The binder covers a mostly helical surface of holo-[acyl-carrier-protein] synthase from Lachnospiraceae, where aromatic and aliphatic side chains lie among charged ones and neighbouring loops complete the site.

Target sequence: MENNTAIYGVGTDLVEIARVKKAIEKNEHFLHRYYSKREQELIQQRGHRMAACAASNFAGKEAVAKAFGTGISGKVRMEQIEILRRKNGAPYVELTEDTLAYAREHYIGAIHISLTDTDSLAMAYAIAEHSAEHTDD

Starting binder, a nanobody: EVQLQASGGGLVQAGGSLRLSCAASRSIFDFYRHGWYRQAPGKQRELVASIKILGSTNYPDSVKGRFAISRDNAENTVYLQMNSLKPEDTAVYYCNTRDGSGNDFWGQGTQVTVSS

The predicted pose of the binder on its target:
Amino acid sequence: MENNTAIYGVGTDLVEIARVKKAIEKNEHFLHRYYSKREQELIQQRGHRMAACAASNFAGKEAVAKAFGTGISGKVRMEQIEILRRKNGAPYVELTEDTLAYAREHYIGAIHISLTDTDSLAMAYAIAEHSAEHTDD
Amino acid sequence: EVQLQASGGGLVQAGGSLRLSCAASRSIFDFYRHGWYRQAPGKQRELVASIKILGSTNYPDSVKGRFAISRDNAENTVYLQMNSLKPEDTAVYYCNTRDGSGNDFWGQGTQVTVSS
Repeated sequence: MENNTAIYGVGTDLVEIARVKKAIEKNEHFLHRYYSKREQELIQQRGHRMAACAASNFAGKEAVAKAFGTGISGKVRMEQIEILRRKNGAPYVELTEDTLAYAREHYIGAIHISLTDTDSLAMAYAIAEHSAEHTDD
Repeated sequence: EVQLQASGGGLVQAGGSLRLSCAASRSIFDFYRHGWYRQAPGKQRELVASIKILGSTNYPDSVKGRFAISRDNAENTVYLQMNSLKPEDTAVYYCNTRDGSGNDFWGQGTQVTVSS
């Protein structure tokens, strides 16, 4: 009876924006290692808010990985969890490559995300649904 | 590819302290996560400390408040400070690093023995 729930998992994460700013400044590989090309373009377009956007996306990726129950591990990879923005600014998640394959294999469906920040912290909250086929076992 | 070398183990009396070092063969600043694990005879390897690229740390309750992980990017070294050691902390200690693609790399272990 409890197995009829649509929620696969939930995850949250908090990120200090100053630490992301330092990582970007001190490591020329940080953005391309942990963010997709689309995310890098989004982040670089933010100007003086670049570090805040990167921190929010980093927290988003961590939250999604926690919602999968794995964290970043195996086929669940940082750059393959894209945290993007709709025209109205609302965040959304896309999975690529091995991480998309992982989600399909484990019957993970839609992923919902909310982001918020202060001057110093970025927070993300993610909910992963079971896919419609999770009972095909 | 990264090679890890753990050192600093030894024999210490209960209540004492040790500092373990994990030297990496190349820059560790780019790596997603570093961890220290331990394994006592007949037991499964367990996490005792981790630090992520952005600085967040995690400890199990059995060592929280006694163990502290840190890193020195200039020296490519991760440290485990172990205080208030107990006989149940006796184990082989391993360092580990994980890249952003989820691949794990392990060092050889260093023995820590805590006598009563």

The structures and every effect on binding described here come from computation, not experiment. Numbering runs sequentially along each chain, without an antibody scheme. Substituted residues always belong to the binder, and the residues they touch to the target. Each mutant is built on and compared with the working design, the best so far, which changes only where stated.

## Mutant 1

This mutant has asparagine in place of Asp30, proline in place of Ser56 and lysine in place of Arg98. Asp30 forms a salt bridge with target Arg33, Ser56 grazes Arg19, and Arg98 hydrogen-bonds to the backbone of Ile72. Is it a weaker or stronger partner?

Result: Much weaker, the prediction says. No reliable pose emerges. Neutralising Asp30 may cost the salt bridge, though the other substitutions could also be responsible.

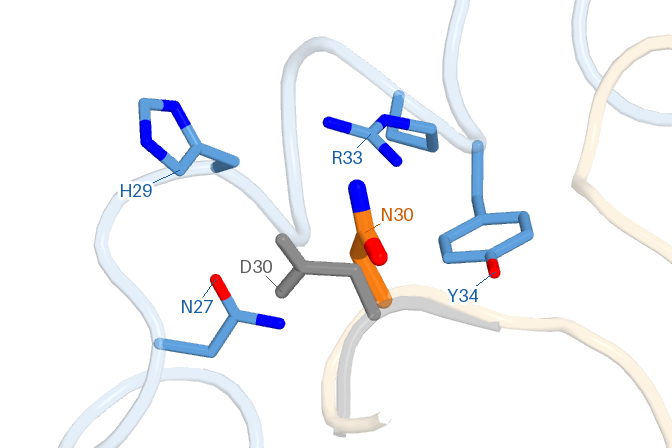
Asparagine (orange) in place of Asp30 (gray), overlaid on the earlier pose near target Asn27, Arg33 and Tyr34 (blue). In every panel, a dashed line is a polar contact in that particular model; the text follows the consensus of the predictions, so the two can differ.

## Mutant 2

Here we have tyrosine in place of Phe29, valine in place of Ile53 and glutamine in place of Gly100. Phe29 rests on target Asn27, Ile53 lies against Tyr34 and Phe58, and Gly100 only brushes the surface. What word describes the predicted effect on binding?

Result: Improvement, and this becomes the working design. Tyr29 spreads across target Ala23, Lys26 and Asn27 and gains a backbone hydrogen bond to Tyr34. Val53 keeps only Phe58. Gln100 meets target Arg33, Tyr34 and Met78, pairing backbones with the last. Broader coverage may explain the gain, but no single substitution can claim it.

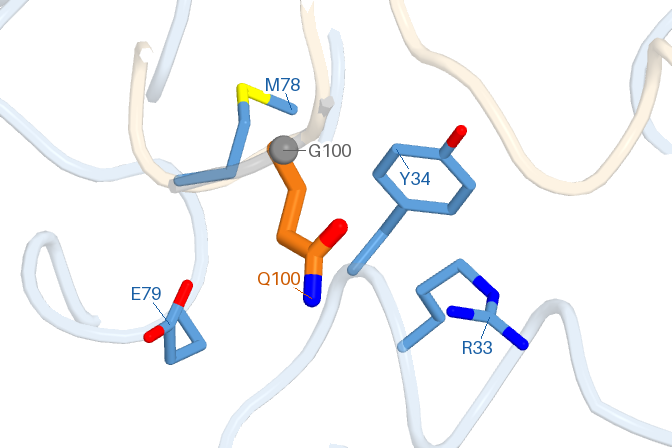
Glutamine in place of Gly100, with target Arg33, Tyr34 and Met78.

## Mutant 3

Take asparagine in place of Tyr32, tyrosine in place of Leu54 and histidine in place of Gln100. Tyr32 contacts target Tyr34, Phe58, Ile72 and Met78 and hydrogen-bonds to Glu62. Leu54 nestles against Arg19, Val20, Phe30 and Phe58, while Gln100 lies on Met78. Does this do anything to binding?

Result: Yes, it is predicted to weaken it greatly, leaving no credible pose. Asparagine probably cannot fill the space of the ring at 32, and tyrosine may crowd the site at 54.

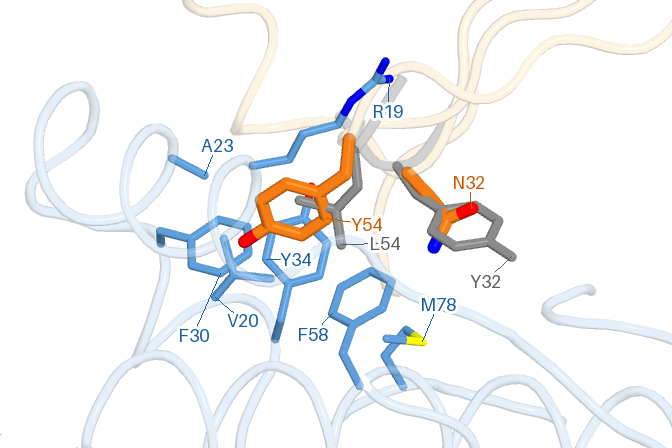
Tyrosine at 54 and asparagine at 32, overlaid on the earlier pose near target Phe30, Tyr34 and Phe58.

## Mutant 4

Consider histidine in place of Asp30, tyrosine in place of Gln100 and isoleucine in place of Ser101. Asp30 bonds to target Asn27 and Arg33, Gln100 touches Arg33, Tyr34 and Met78, and Ser101 leans on Arg77. Good or bad for binding?

Result: Very bad, as modelled. The binder finds no dependable position. Losing the negative charge opposite target Arg33 is one possible cause, and extra bulk in CDR3, the third binding loop, is another.

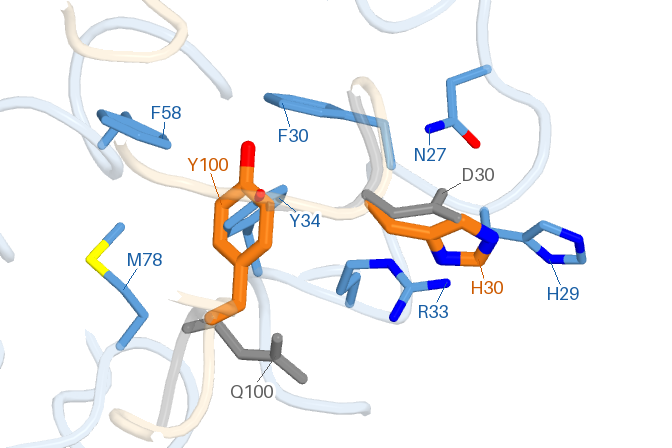
Tyrosine at 100 and histidine at 30, overlaid on the earlier pose near target Arg33, Tyr34 and Met78.

## Mutant 5

Now we have valine in place of Tyr32, alanine in place of Gln100 and arginine in place of Gly102. Tyr32 and Gln100 both touch target Tyr34 and Met78, and Gly102 skims Ile72, Ser73 and Gly74. How does this affect recognition of the target?

Result: Predicted recognition suffers badly, and the pose is uncertain. Valine is hydrophobic, but has neither tyrosine's reach nor a hydroxyl for Glu62, which may be the difficulty.

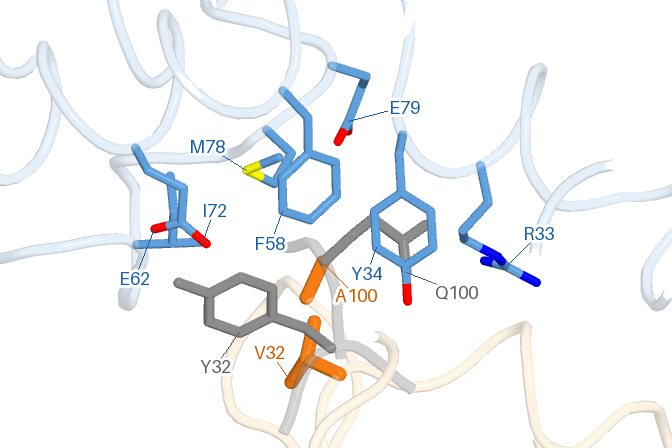
Valine at 32 and alanine at 100, with target Tyr34, Glu62, Ile72 and Met78.

## Mutant 6

This mutant carries threonine in place of Ser56, aspartate in place of Ser101 and tyrosine in place of Gly102. Ser101 rests on target Arg77, while Ser56 and Gly102 make only glancing contact. Is binding better or worse than in the working design?

Result: Neither; predicted binding is about equal, so the working design stays. Thr56 still grazes Arg19, Tyr102 covers Ile72, Ser73 and Gly74, and Asp101 forms a salt bridge with Arg77. However, Asp101 also sits near the like-charged Glu79, and binder Tyr29 loses its bond to Tyr34. Gains and losses may cancel.

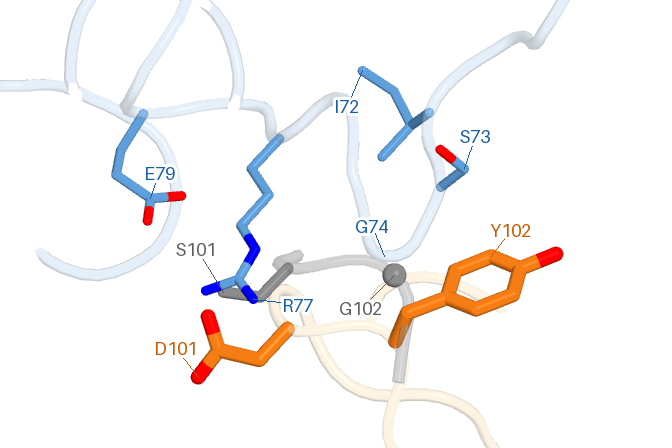
Aspartate at 101 and tyrosine at 102, with target Ile72, Arg77 and Glu79.

## Mutant 7

Try methionine in place of His34, isoleucine in place of Lys52 and glycine in place of Gln100. His34 has no lasting target contact, Lys52 forms a salt bridge with Glu62, and Gln100 touches Arg33, Tyr34 and Met78. Does this make a weaker or stronger partner?

Result: Stronger, by prediction, and it becomes the working design. Met34 has no stable contact either, Ile52 just brushes Phe58 and Glu62, and the Gly100 backbone hydrogen-bonds to Arg77. Binder Ser27 gains a hydrogen bond to target Asn27, and binder Arg33 gains one to the Ile72 backbone, while Gly55 loses its bond to Arg19. The loops may settle more favourably, since the gain comes despite a lost salt bridge.

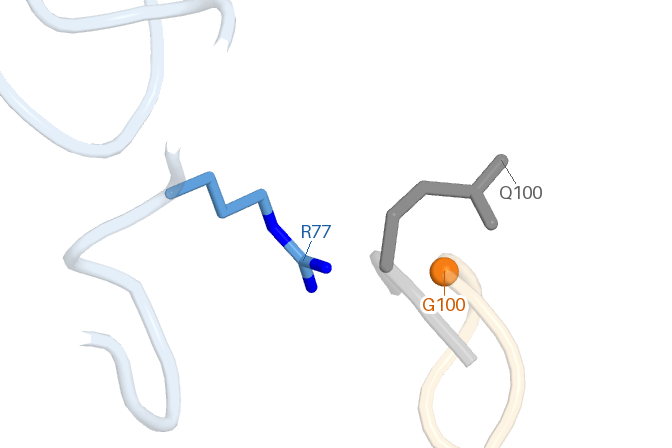
Glycine in place of Gln100, with the old binder overlaid on the new pose beside target Arg77.

## Mutant 8

Here we have serine in place of Tyr29, threonine in place of Ile52 and tryptophan in place of Val53. Tyr29 covers target Ala23, Lys26 and Asn27, Ile52 grazes Phe58 and Glu62, and Val53 now touches both Tyr34 and Phe58. What is the predicted consequence for binding?

Result: Decline, and a steep one, with no trustworthy pose. Serine likely covers too little at 29, while tryptophan may not fit at 53.

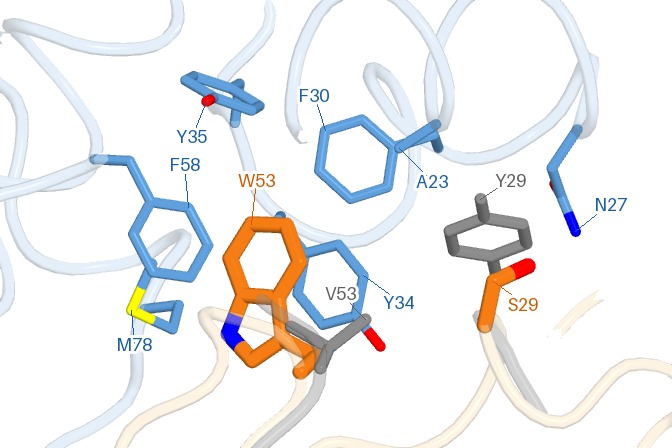
Tryptophan at 53 and serine at 29, overlaid on the earlier pose near target Asn27, Tyr34 and Phe58.

## Mutant 9

Take glutamate in place of Asp30, lysine in place of Leu54 and leucine in place of Gly100. Asp30 holds target Asn27 and Arg33, Leu54 sits against Val20, Phe30 and Phe58 beside Arg19, and Gly100 bonds to Arg77. Does binding change at all?

Result: Yes, computed binding weakens sharply, and no pose is convincing. Lysine would bring a positive charge into a hydrophobic patch next to an arginine, a plausible contributor.

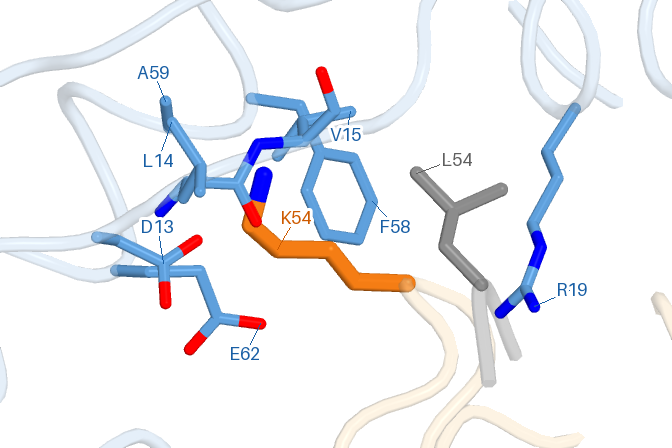
Lysine at 54, overlaid on the earlier pose near target Arg19, Phe58 and Glu62.

## Mutant 10

Consider tryptophan in place of Tyr29, glutamate in place of Phe31 and glutamate in place of Leu54. Tyr29 and Phe31 both make backbone hydrogen bonds to target Tyr34, and Leu54 occupies the patch around Phe30. Is that good or bad for binding?

Result: The prediction is very bad, without a settled pose. Glutamate at 54 could in principle pair with Arg19, but burying charge of either sign here is probably costly.

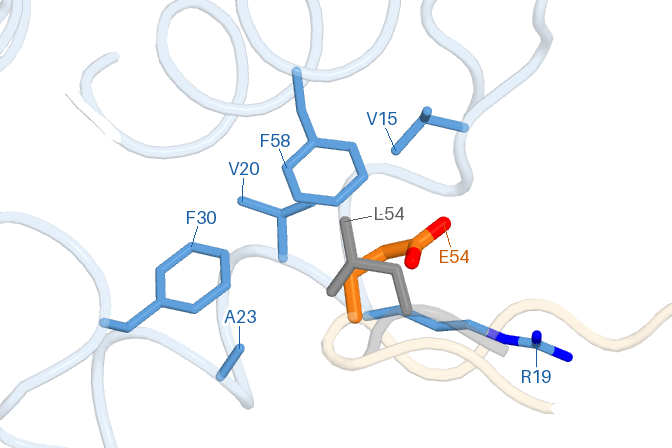
Glutamate at 54, with target Arg19, Val20, Phe30 and Phe58.

## Mutant 11

This mutant has asparagine in place of Val53, proline in place of Gly55 and glutamine in place of Gly100. Val53 contacts target Tyr34 and Phe58, Gly55 skims Arg19, and Gly100 bonds to Arg77. What happens to recognition?

Result: It suffers heavily in the model, which cannot place the binder reliably. An earlier working design accommodates Gln100, so suspicion falls more on a polar side chain facing two aromatic rings, or on proline constraining the loop.

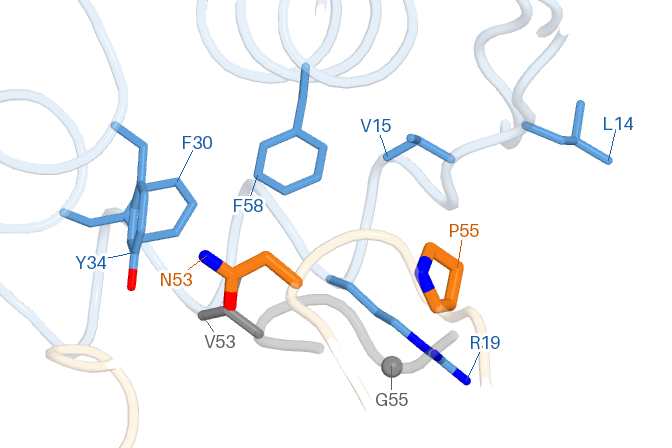
Asparagine at 53 and proline at 55, overlaid on the earlier pose near target Arg19, Tyr34 and Phe58.

## Mutant 12

Now take serine in place of Tyr29, isoleucine in place of Tyr32 and tryptophan in place of Val53. All three original residues contact target Tyr34, and Tyr32 also reaches Glu62, Ile72 and Met78. Does this bind better or worse than the working design?

Result: Far worse, according to the prediction, with no clear pose. Two rings disappear from the first loop, and added bulk in the second seems unable to compensate.

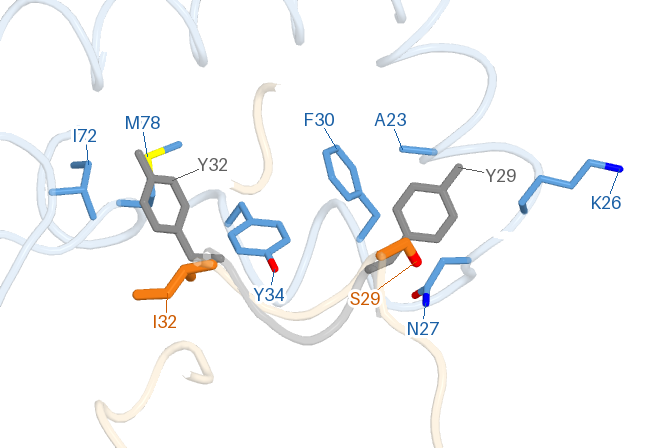
Isoleucine at 32 and serine at 29, overlaid on the earlier pose near target Asn27, Tyr34 and Met78.

## Mutant 13

Try aspartate in place of Tyr29, tyrosine in place of Phe31 and valine in place of Leu54. Tyr29 lies across target Ala23, Lys26 and Asn27, Phe31 bonds to Tyr34, and Leu54 both fills its hydrophobic patch and bonds to Arg19. Weaker partner or stronger?

Result: Much weaker, as computed. Asp29 makes only a backbone hydrogen bond to Asn27, and Tyr31 scarcely meets Tyr34. Val54 keeps Val20, Phe30 and Phe58 but loses Arg19, which binder Gly55 picks up. Binder Ser27 and Arg33 lose their hydrogen bonds. The second loop gains some packing, so the first loop's thinner contact looks the likelier cause.

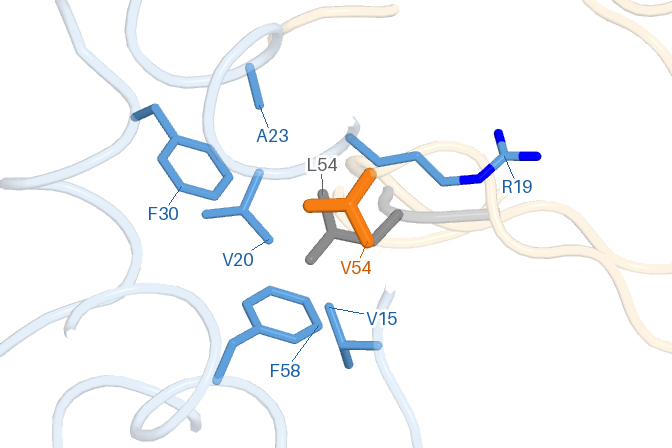
Valine at 54, with target Arg19, Val20, Phe30 and Phe58.

## Mutant 14

Here we have isoleucine in place of Arg26, isoleucine in place of Tyr32 and aspartate in place of Gly55. Arg26 lies near the like-charged target Arg33, Tyr32 spans Tyr34, Glu62, Ile72 and Met78, and Gly55 grazes Arg19. Which word sums up the predicted effect?

Result: Decline, a large one, and no pose is dependable. Any relief from charge repulsion is perhaps outweighed by losing Tyr32.

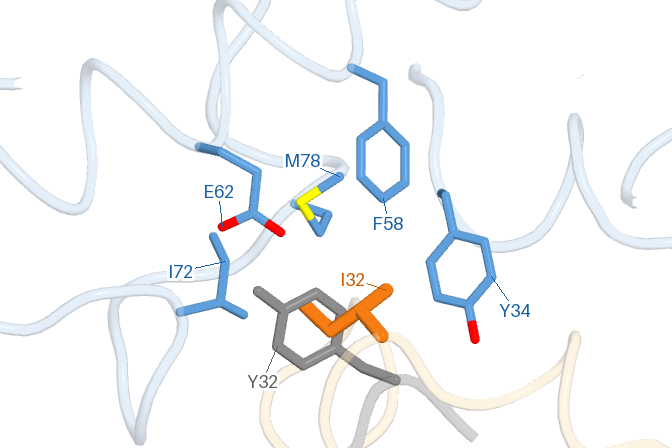
Isoleucine at 32, with target Tyr34, Glu62, Ile72 and Met78.

## Mutant 15

Consider glycine in place of Tyr32, tyrosine in place of Val53 and tyrosine in place of Leu54. Together the original residues cover target Val20, Phe30, Tyr34, Phe58, Ile72 and Met78. Does this alter binding?

Result: Yes, it is predicted to weaken it severely, and the pose is unresolved. Glycine probably leaves a cavity, while two new rings may overfill the neighbouring space.

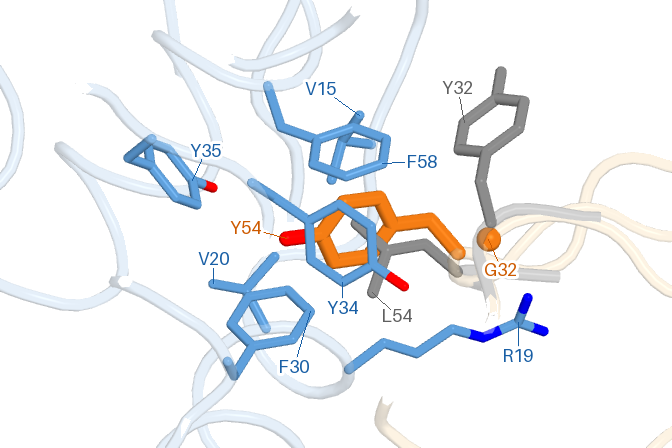
Tyrosine at 54 and glycine at 32, overlaid on the earlier pose near target Phe30, Tyr34 and Phe58.

## Mutant 16

This mutant carries glutamine in place of Asp30, tryptophan in place of Tyr32 and isoleucine in place of Leu54. Asp30 pairs with target Arg33, Tyr32 bonds to Glu62, and Leu54 lies against Phe30 and Phe58. Good or bad for binding?

Result: Very bad in the prediction, with no credible pose. Positions 32 and 54 keep their chemical class, so exact shape may matter, though the lost charge at 30 could also explain it.

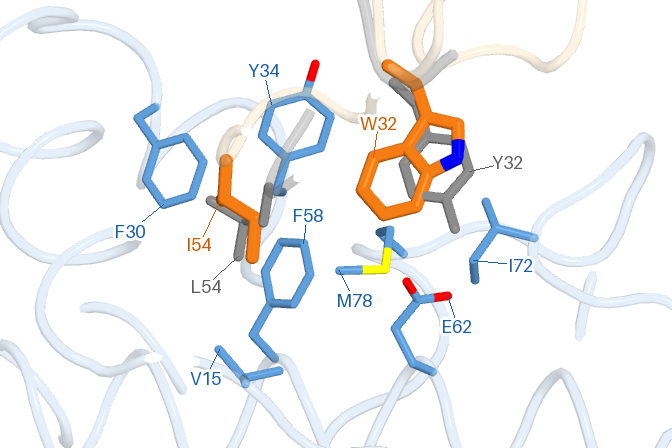
Tryptophan at 32 and isoleucine at 54, with target Phe30, Tyr34, Phe58 and Glu62.

## Mutant 17

Take tryptophan in place of Tyr29, glutamate in place of Asp30 and asparagine in place of Arg33. Tyr29 covers target Ala23, Lys26 and Asn27, Asp30 bonds to Asn27 and Arg33, and the binder's own Arg33 reaches the Ile72 backbone. How does recognition fare?

Result: Predicted recognition suffers greatly. Trp29 keeps tyrosine's contacts, but Glu30 retains only a backbone hydrogen bond to target Arg33, and Asn33 has no steady partner. Binder Ser27 and Phe31 also lose hydrogen bonds. The salt bridge vanishes although the charge remains, suggesting that length matters at 30.

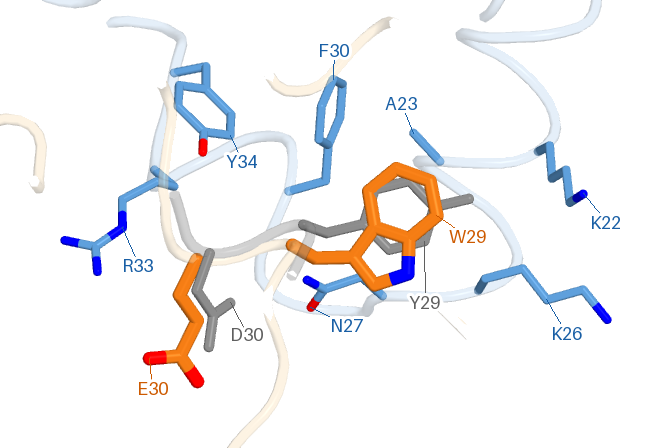
Tryptophan at 29 and glutamate at 30, with target Lys26, Asn27 and Arg33.

## Mutant 18

Now we have phenylalanine in place of Tyr29, lysine in place of Arg33 and arginine in place of Ile52. Tyr29 rests on target Ala23, Lys26 and Asn27, binder Arg33 bonds to Ile72, and Ile52 brushes Phe58 and Glu62. Better or worse than the working design?

Result: Much worse, as modelled, with no reliable pose. The starting binder tolerates both Phe29 and a positive charge at 52, so the contacts do not readily explain so large a drop.

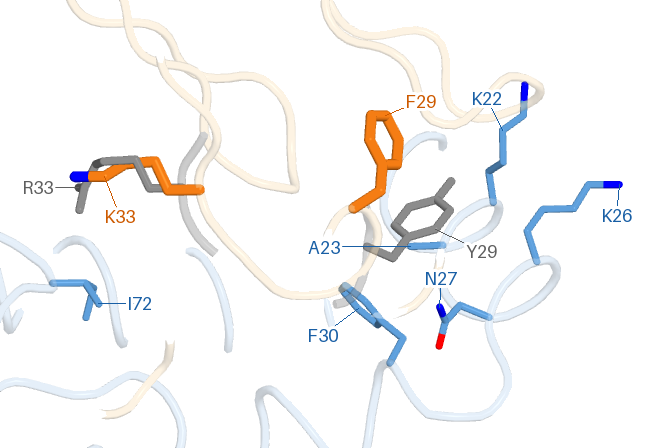
Phenylalanine at 29 and lysine at 33, overlaid on the earlier pose near target Lys26, Asn27 and Ile72.

## What this target wants

The best design is mutant 7, with tyrosine in place of Phe29, methionine in place of His34, isoleucine in place of Lys52 and valine in place of Ile53. It is predicted to bind far better than the starting binder, with a confidently modelled interface.

Its sequence: EVQLQASGGGLVQAGGSLRLSCAASRSIYDFYRMGWYRQAPGKQRELVASIIVLGSTNYPDSVKGRFAISRDNAENTVYLQMNSLKPEDTAVYYCNTRDGSGNDFWGQGTQVTVSS

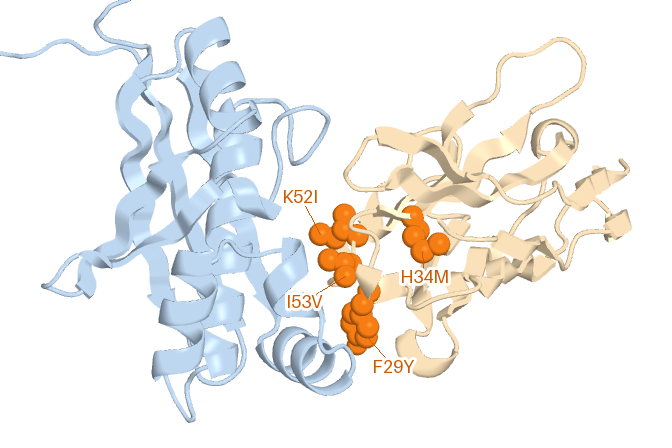
The final complex, with the target pale blue, the binder pale orange and side chains that differ from the start as orange spheres.

The predictions favor an interface carried by the binder's first two loops. In the first, they favor tyrosine at 29 lying across target Ala23, Lys26 and Asn27, a short acidic aspartate at 30 facing target Arg33, and tyrosine at 32 packing among Tyr34, Ile72 and Met78 while bonding to Glu62. Binder Ser27, Phe31 and Arg33 add hydrogen bonds. In the second, they favor compact hydrophobic side chains, with valine at 53 against target Tyr34 and Phe58, and leucine at 54 against Val20, Phe30 and Phe58. Glycine suffices at 100, and the salt bridge from 52 appears dispensable.

The predictions disfavor replacing Asp30 or Tyr32, shrinking the ring at 29, putting large rings at 53 or 54, and introducing polarity or charge there. Because every mutant combines substitutions, these preferences are inferred from recurring patterns, with no position tested alone.